# Designing a minibinder against a 4VR domain protein

The target is a 4-vinyl reductase (4VR) domain-containing protein from Anaerolineae, and the sequence used here may be just one domain of it.

Target sequence: MTSSSYEACWAQALVETLGEEAAQRFWSSLAPVEPHAIAVTLGQALERHFGRHAGLGVAVRVGQALFRHLPALHPRAADLPWRMLPVRQRVLQGLTWLLREITPALGLEARVDASGAGWSVEARWRVSGTPSATAPRCRLWQGFFQEALYWLTGRVYPVFLQTTQAEGEERCTFFVPAQPLY

The starting design is a helical minibinder of 94 residues.

Starting sequence: MIFKAEKYYLFFLKQEEKIKKYFEKDIEKFKELKKLVKSVFEVKKKYEESGGKSKELARELLQKLNDFKAFIDSLDNEEEVKKILEEVYFKFLK

Predicted complex (target, then binder):
């Protein structure tokens, strides 16, 4: 799937989150952006516009909306390969598939690992200059993974975010506990 | 009967004077915090009143919890107040 086919999904996520008029102004104010930079560019713009706190909350909502607008994930009558698995295996295989087949076109390079405590998704980016301590791009992905888990399981899972930075690299770890919220 | 939501909100209220001291120079931010915690409380209470099975209320609760956590994470170098607020946050997750 080419990178240009997903720009509409980002735009639709903004419309769902901000409303049509505000989303158009926000989207048009961005320079042309490669897929790998959309999340950081948008996250920083949201933080500047809404402030550090509200901007992070909006970023989470945009990430949730992005997942909902992915056409490749439209539920089909035909079964997905993991739907008959127990929940733990379904989450691992579903997230692995998503990270291999979908999210690279959206600008996320990440890997998922499982343990008895739950699942960890780790993403890393090269950064120039000082990365933001609030990691606004990772809030988008936090919201995205919350929706992904709801899609995979029908259950509401929290996604805990940890960020670190060192030597020109930003890392975001998304921890999903084995027990859903409800 | 006593809901978890009311128990956890009472915990926040008991900490309120201690928390307020960290916001002496930004009372509007303290008011924002109170709104956020109250919003979490109100949705959690509705969820519990519904019998704890409404997926729509559970999703709304997670949204309010995310807003509250984003507020906590946005606080610069205020580790003591962050610890208190994170405890409130994790109580409401239960």
């Amino acid at each position: 799937m080419t990178s240009s086919s997903y720009e509409a999904c980002w735009a639709q996520a903004l419309v769902e989150t901000l409303g049509e008029e505000a989303a158009q102004r926000f989207w048009s104010s961005l320079a042309p952006v490669e897929p790998h930079a959309i999340a950081v560019t948008l996250g920083q713009a949201l933080e500047r516009h809404f402030g550090r706190h509200a901007g992070l909350g909006v970023a989470v909502r945009v990430g949730q909306a992005l997942f909902r607008h992915l056409p490749a994930l439209h539920p089909r009558a035909a079964d997905l390969p993991w739907r008959m698995l127990p929940v733990r295996q379904r989450v691992l295989q579903g997230l692995t598939w998503l990270l291999r087949e979908i999210t690279p076109a959206l600008g996320l390079e990440a890997r998922v690992d499982a343990s008895g405590a739950g699942w960890s998704v780790e993403a890393r980016w090269r950064v120039s200059g000082t990365p933001s301590a609030t990691a606004p791009r990772c809030r988008l992905w936090q919201g995205f993974f919350q929706e992904a888990l709801y899609w995979l399981t029908g259950r509401v899972y929290p996604v805990f975010l940890q960020t670190t930075q060192a030597e020109g690299e930003e890392r975001c770890t998304f921890f999903v506990p084995a027990q859903p919220l409800y | 009967m006593i809901f978890k939501a009311e128990k956890y909100y009472l915990f926040f209220l008991k900490q309120e004077e201690k928390i307020k001291k960290y916001f002496e120079k930004d009372i509007e931010k303290f008011k924002e915090l109170k709104k956020l915690v109250k919003s979490v409380f109100e949705v959690k209470k509705k969820y519990e009143e519904s019998g704890g099975k409404s997926k729509e209320l559970a999703r709304e609760l997670l949204q309010k919890l995310n807003d509250f956590k984003a507020f906590i994470d946005s606080l610069d170098n205020e580790e003591e107040v962050k610890k208190i607020l994170e405890e409130v946050y994790f109580k409401f997750l239960k």

The site on the target is largely helical. One stretch presents Arg52, His53, Leu56, Arg61 and Gln64, and another presents Arg139, Gln146, Glu147 and Tyr150. Val156, Pro158, Leu181 and Tyr182 in the loops, with Phe160 on a strand, supply a mostly nonpolar surface. The binder meets the site chiefly through its third helix, supported by its second and fourth.

All structures and outcomes here come from computation, not from laboratory measurement. Each variant is built on the baseline, meaning the best design so far, and is compared with it.

## R59K

Binder Arg59, on helix 3, forms a salt bridge with target Glu147 and rests against Tyr150, close to the like charge of Arg68. Modelling places R59K below the baseline.

Lysine keeps both the bridge and the tyrosine contact, so the contacts alone do not explain the loss. Arginine's flat guanidinium group may suit these partners better than a compact amine does.

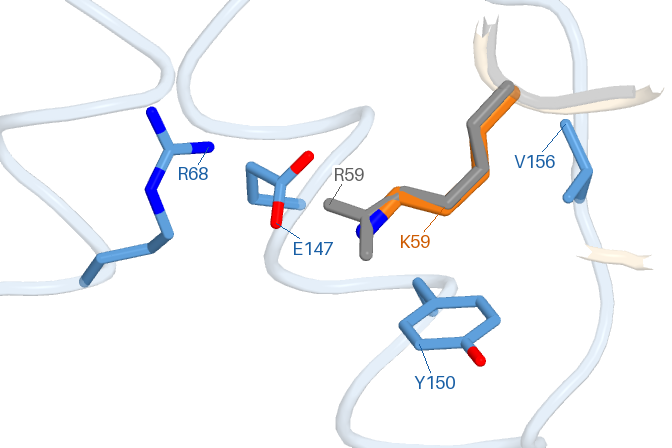
R59K near target Arg68, Glu147, Tyr150 and Val156, with the old side chain gray, the new one orange and target residues blue. Throughout, dashed lines are the polar contacts of just the one model drawn; the text goes by what most predictions agree on, which may be fewer bonds.

## K55R and D73S

At one end of helix 3, binder Lys55 hydrogen-bonds to the backbone of target Gly154. Toward the other, binder Asp73 forms a salt bridge with target Arg139. The variant is predicted to bind far less strongly than the baseline.

Arg55 retains the backbone bond and adds contact with target Tyr182, while Ser73 offers Arg139 only a neutral hydrogen bond. Losing the charge pair is a plausible cause, although the two changes cannot be separated.

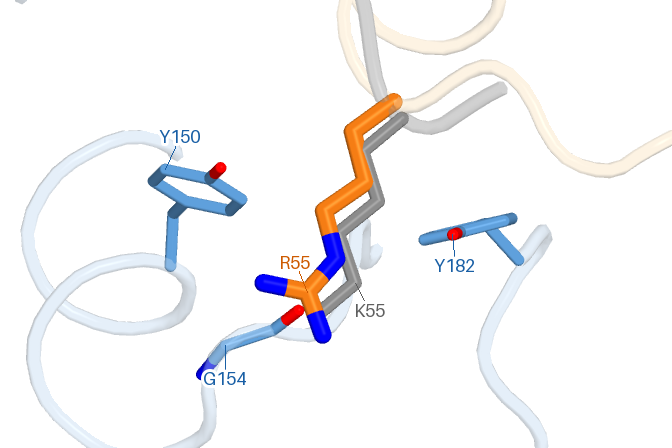
K55R with target Tyr150, Gly154 and Tyr182.

## A58H

Binder Ala58, on helix 3, lies against target Val156 and Tyr182. In the predictions, the A58H variant probably binds much less strongly.

The model cannot place this binder with confidence, so there are no reliable new contacts to read. A rigid, polar ring may be hard to accommodate on this nonpolar surface.

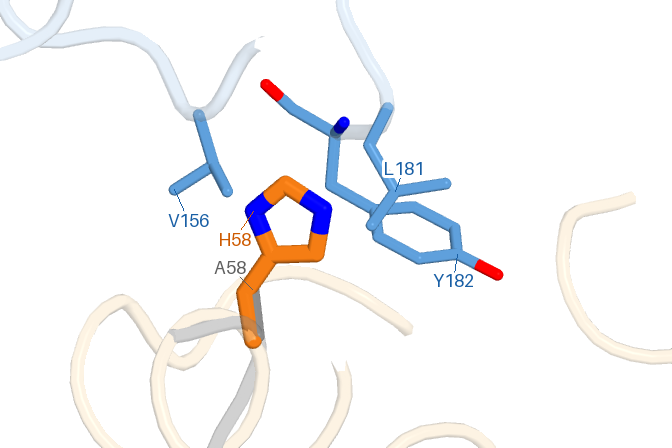
A58H laid onto the earlier design's pose, with target Val156, Leu181 and Tyr182.

## L61Q and Y89F

Binder Leu61 on helix 3 touches target Tyr182, and binder Tyr89 on helix 4 touches target Phe160. The computed verdict is a probable tie, and the baseline stays.

Gln61 still lies against Tyr182 and adds a hydrogen bond to it, while Phe89 preserves the contact with Phe160. Both changes may be tolerated because the packing survives, though opposing effects could also cancel.

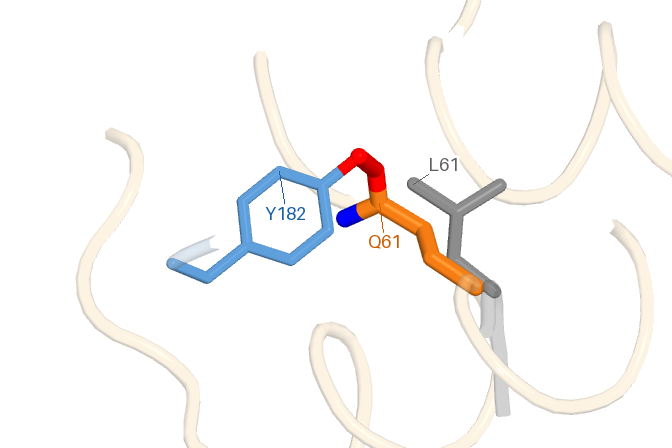
L61Q beside target Tyr182.

## K44M and N66Y

Binder Lys44, on helix 2, only grazes target Tyr182. Binder Asn66, midway along helix 3, hydrogen-bonds to target Gln146. The calculation ranks this pair below the baseline.

Met44 has no lasting partner on the target. Tyr66 reaches target Val60, Gln142 and Gln146 and bonds to the backbone of Val159, while binder Arg59 gains contact with target Val156. These additions may fail to repay the lost bond to Gln146, but the methionine could also contribute.

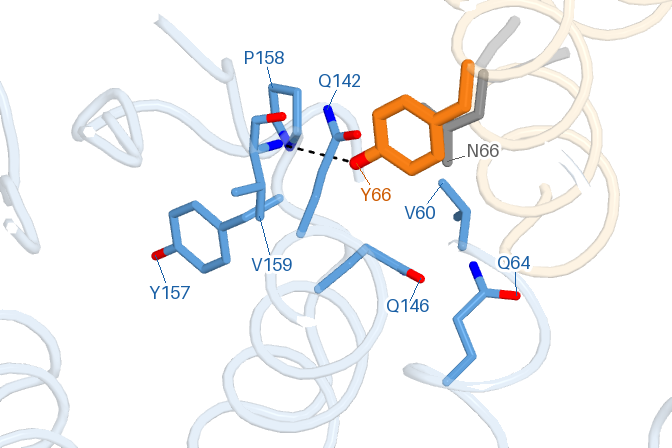
N66Y among target Val60, Gln64, Gln142, Gln146 and Val159.

## A70M

Binder Ala70, on helix 3, touches target Leu56. The A70M variant appears, in the model, to bind less strongly than the baseline.

Methionine spreads over target Leu56, Gly57, Val60 and Arg139. However, binder Ser74 loses target Arg52 and His53, and binder Asp76 loses its salt bridge with Arg52. The long side chain may wedge this end of the helix away, showing why a change must be judged together with its neighbors.

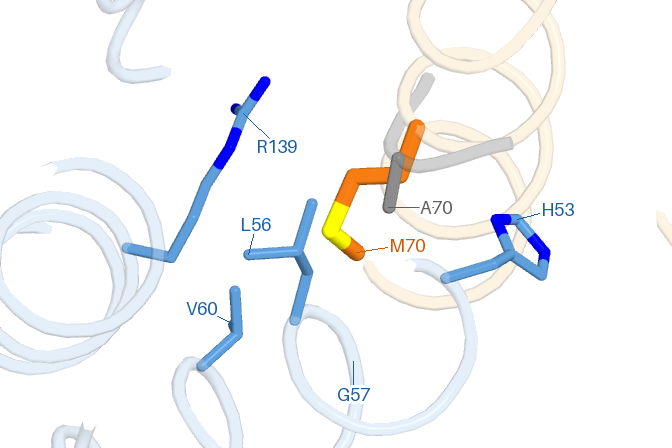
A70M with target His53, Leu56, Gly57, Val60 and Arg139.

## N66E and D73Y

These changes replace two polar links on helix 3: binder Asn66 to target Gln146, and binder Asp73 to target Arg139. Much weaker binding is the predicted result.

No dependable binding arrangement emerges. Removing the charge opposite Arg139 could be responsible, as could introducing a longer, charged side chain beside Gln146.

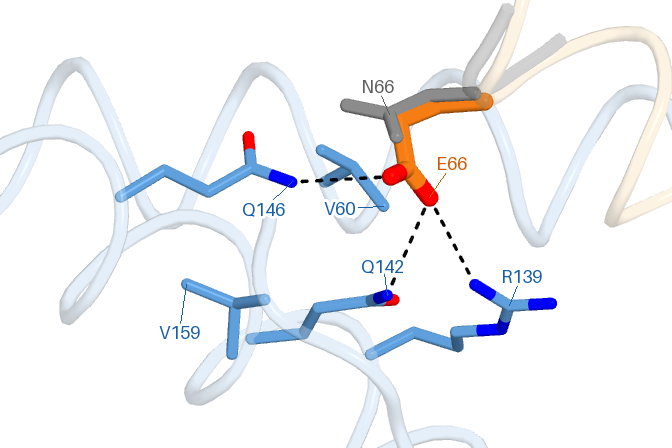
N66E with target Val60, Arg139, Gln142, Gln146 and Val159.

## D67E and S74Q

On helix 3, binder Asp67 forms a salt bridge with target Arg61, and binder Ser74 sits against target Arg52 and His53. The modelled effect of lengthening both is a large impairment.

Glu67 keeps the bridge and touches target Gly57. Gln74 hydrogen-bonds to the target backbone at Arg52 and His53, and its contacts extend to Leu56 and Thr134. Meanwhile, binder Gln63 loses its bond to target Gln64. The extra length may shift the helix enough to outweigh the new interactions.

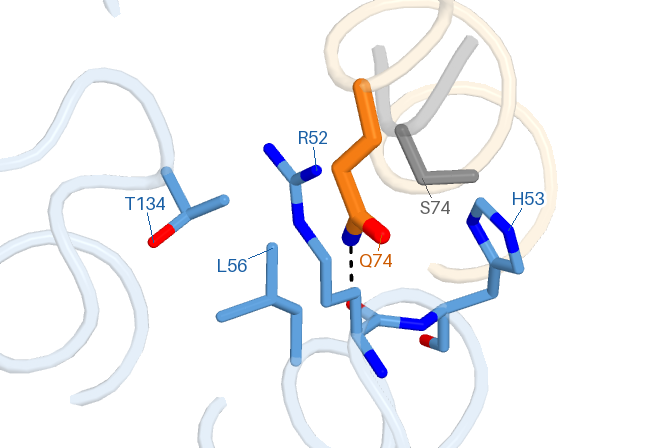
S74Q with target Arg52, His53, Leu56 and Thr134.

## R59Q

This change removes the charge of binder Arg59, which pairs with target Glu147 while lying against Tyr150. Computation puts R59Q far below the baseline.

Glutamine loses the salt bridge and only brushes target Tyr150 and Val156. Binder Lys55 also trades its bond to target Gly154 for contact with Tyr150. Together with R59K, this suggests that both the charge and the shape of arginine matter.

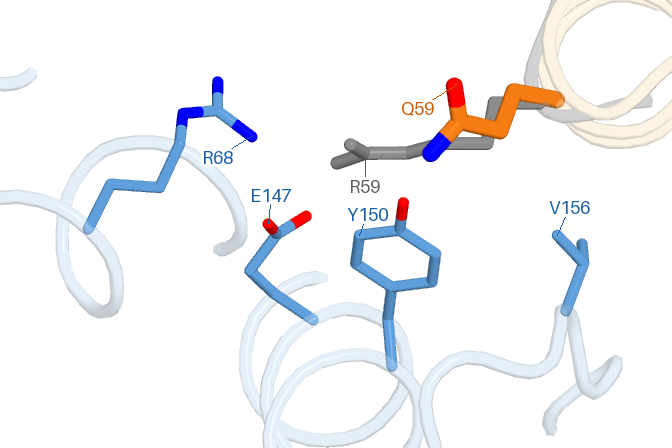
R59Q with target Arg68, Glu147, Tyr150 and Val156.

## L62H

Binder Leu62, on helix 3, nestles among target Gln146, Val156, Pro158 and Leu181. It seems from the prediction that L62H binds less strongly than the baseline.

Histidine keeps the other partners but loses Pro158. Binder Lys55 and Ala58 also lose their links to target Gly154 and Val156, respectively. A flat, polar ring probably fills this largely hydrophobic hollow less well than leucine.

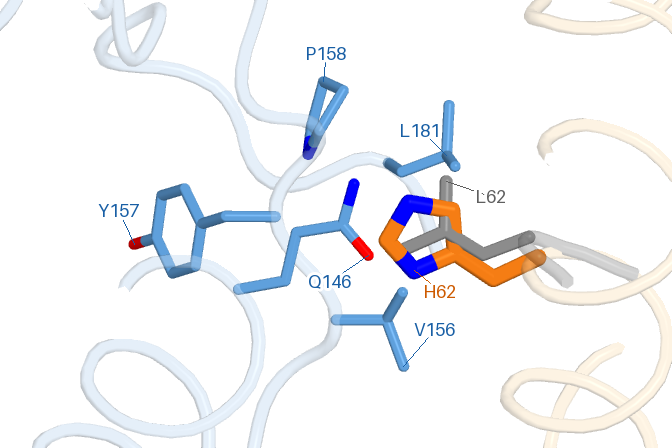
L62H among target Gln146, Val156, Tyr157, Pro158 and Leu181.

## K14Q

Binder Lys14, on helix 1, makes no persistent contact with the target. The K14Q variant is expected to bind about as strongly as the baseline, which is retained.

Glutamine makes no such contact either, as fits a position outside the interface.

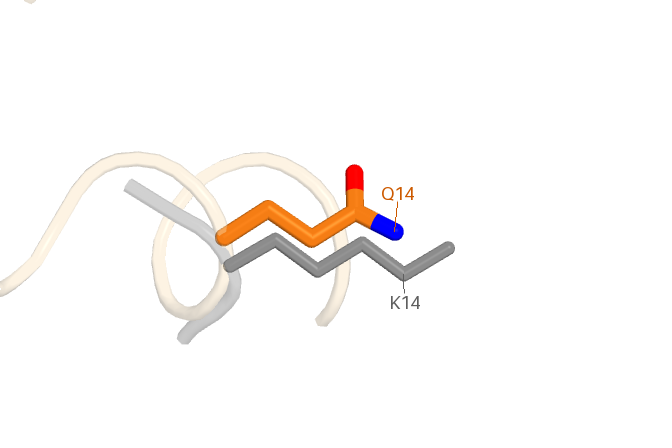
K14Q, with no target residue close enough to be drawn.

## S74E and D76Y

Binder Ser74 touches target Arg52 and His53, while binder Asp76, in the loop after helix 3, forms a salt bridge with Arg52. The prediction for this pair is a probable impairment.

Glu74 takes over the bridge and touches target His53 and Leu56, but Tyr76 hardly reaches Arg52. Moving the charge may give a poorer arrangement, though neither change is tested alone.

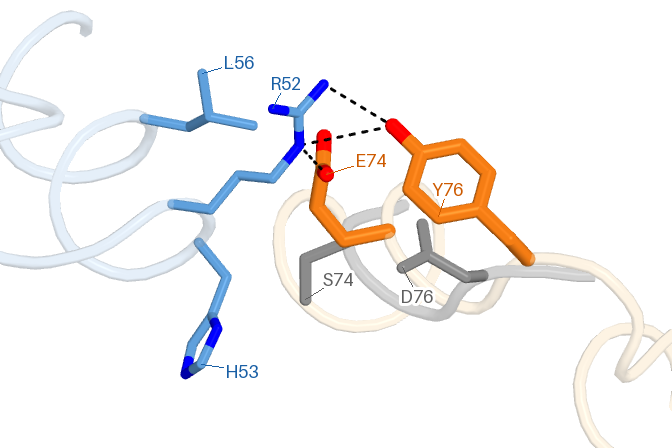
S74E and D76Y with target Arg52, His53 and Leu56.

## S74V

Here binder Ser74, against target Arg52 and His53, changes on its own. Modelling places S74V above the baseline, and it is carried forward as the new baseline.

Valine keeps both contacts and adds target Thr134. A compact nonpolar side chain may cover this surface better than serine, without the length or polarity of the glutamine and glutamate tried in the paired variants.

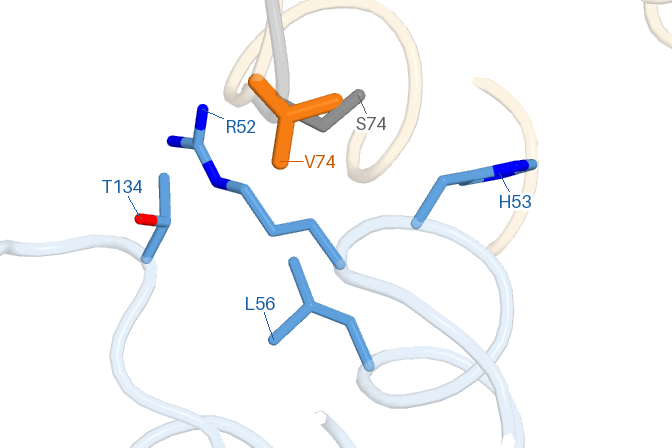
S74V with target Arg52, His53, Leu56 and Thr134.

## A58L and A70V

Two alanines on helix 3 grow: binder Ala58, against target Val156 and Tyr182, and binder Ala70, against target Leu56. This variant is predicted to bind more strongly than the baseline, and both changes join S74V in the new baseline.

Leu58 touches target Val156 and now Leu181 in place of Tyr182. Val70 keeps target Leu56 and adds His53 and Arg139, although binder Val74 loses target Thr134. Leucine may suit the nonpolar patch better than histidine did, and valine may add packing without methionine's reach. The credit belongs to the pair.

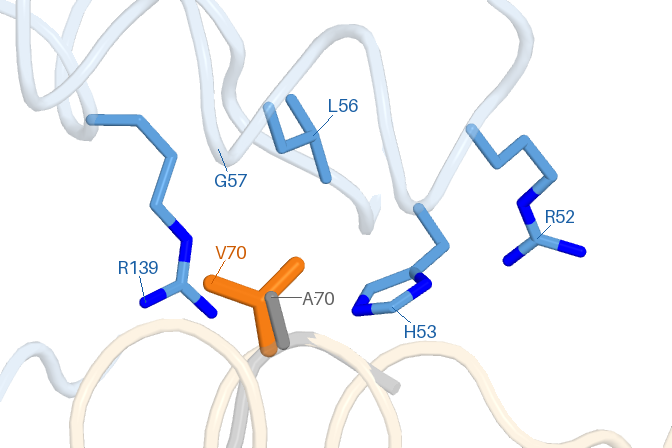
A70V with target Arg52, His53, Leu56, Gly57 and Arg139.

## Q63T and N66G

In the middle of helix 3, binder Gln63 hydrogen-bonds to target Gln64, and binder Asn66 to target Gln146. The model indicates that this variant probably binds far less strongly, so the baseline stands.

Thr63 only skims target Arg61 and Gln64, and Gly66 has no steady partner. Losing both hydrogen bonds is a likely cause, and glycine's flexibility may also destabilize the helix.

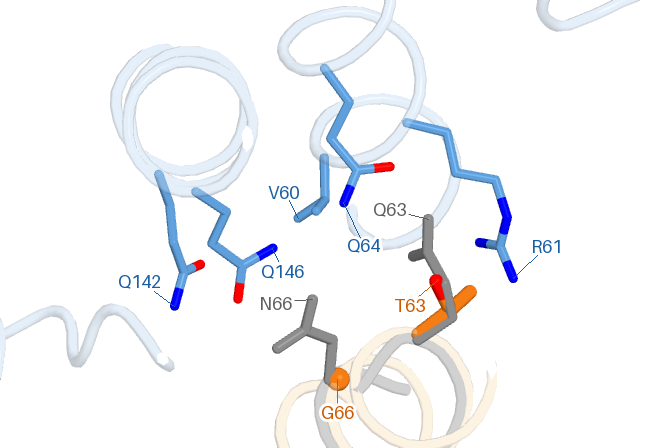
Q63T and N66G with target Val60, Arg61, Gln64, Gln142 and Gln146.

## What the target wants from a binder

The best design carries A58L, A70V and S74V. It ranks far above the start in the predictions, and its interface is modelled with confidence.

Final sequence: MIFKAEKYYLFFLKQEEKIKKYFEKDIEKFKELKKLVKSVFEVKKKYEESGGKSKELLRELLQKLNDFKVFIDVLDNEEEVKKILEEVYFKFLK

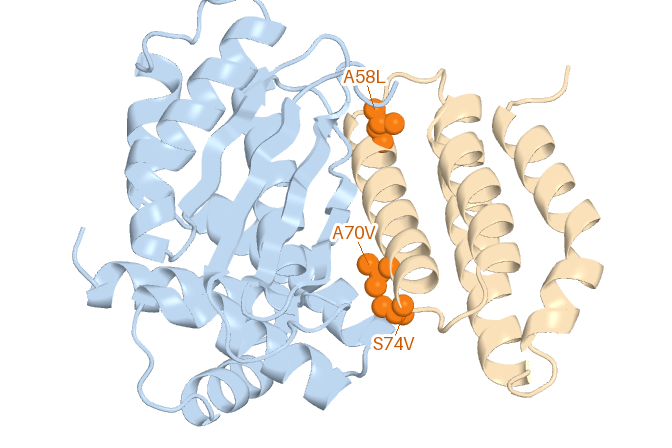
The whole final complex, with the target pale blue, the binder pale orange and the side chains that differ from the start as orange spheres.

The predictions favor well-fitted aliphatic side chains along binder helix 3. Leu58 and Leu62 cover target Val156 and Leu181, while Val70 and Val74 meet target His53, with Val70 also reaching Leu56. Binder Tyr89, Phe90 and Leu93 on helix 4 lie against target Phe160.

They also favor retaining the original polar network, especially binder Arg59 opposite target Glu147 and Tyr150. Binder Asp67, Asp73 and Asp76 complement target Arg61, Arg139 and Arg52, and the amides of binder Gln63 and Asn66 pair with target Gln64 and Gln146. Evidence for these acids and amides comes only from paired changes.

The predictions disfavor histidine at binder positions 58 and 62, methionine at 70, and lysine or glutamine at 59. Variants with long polar residues at 74 also fare poorly. Across this site, modest nonpolar additions that leave the salt bridges and hydrogen bonds in place do best, while extra contacts alone are an unreliable guide.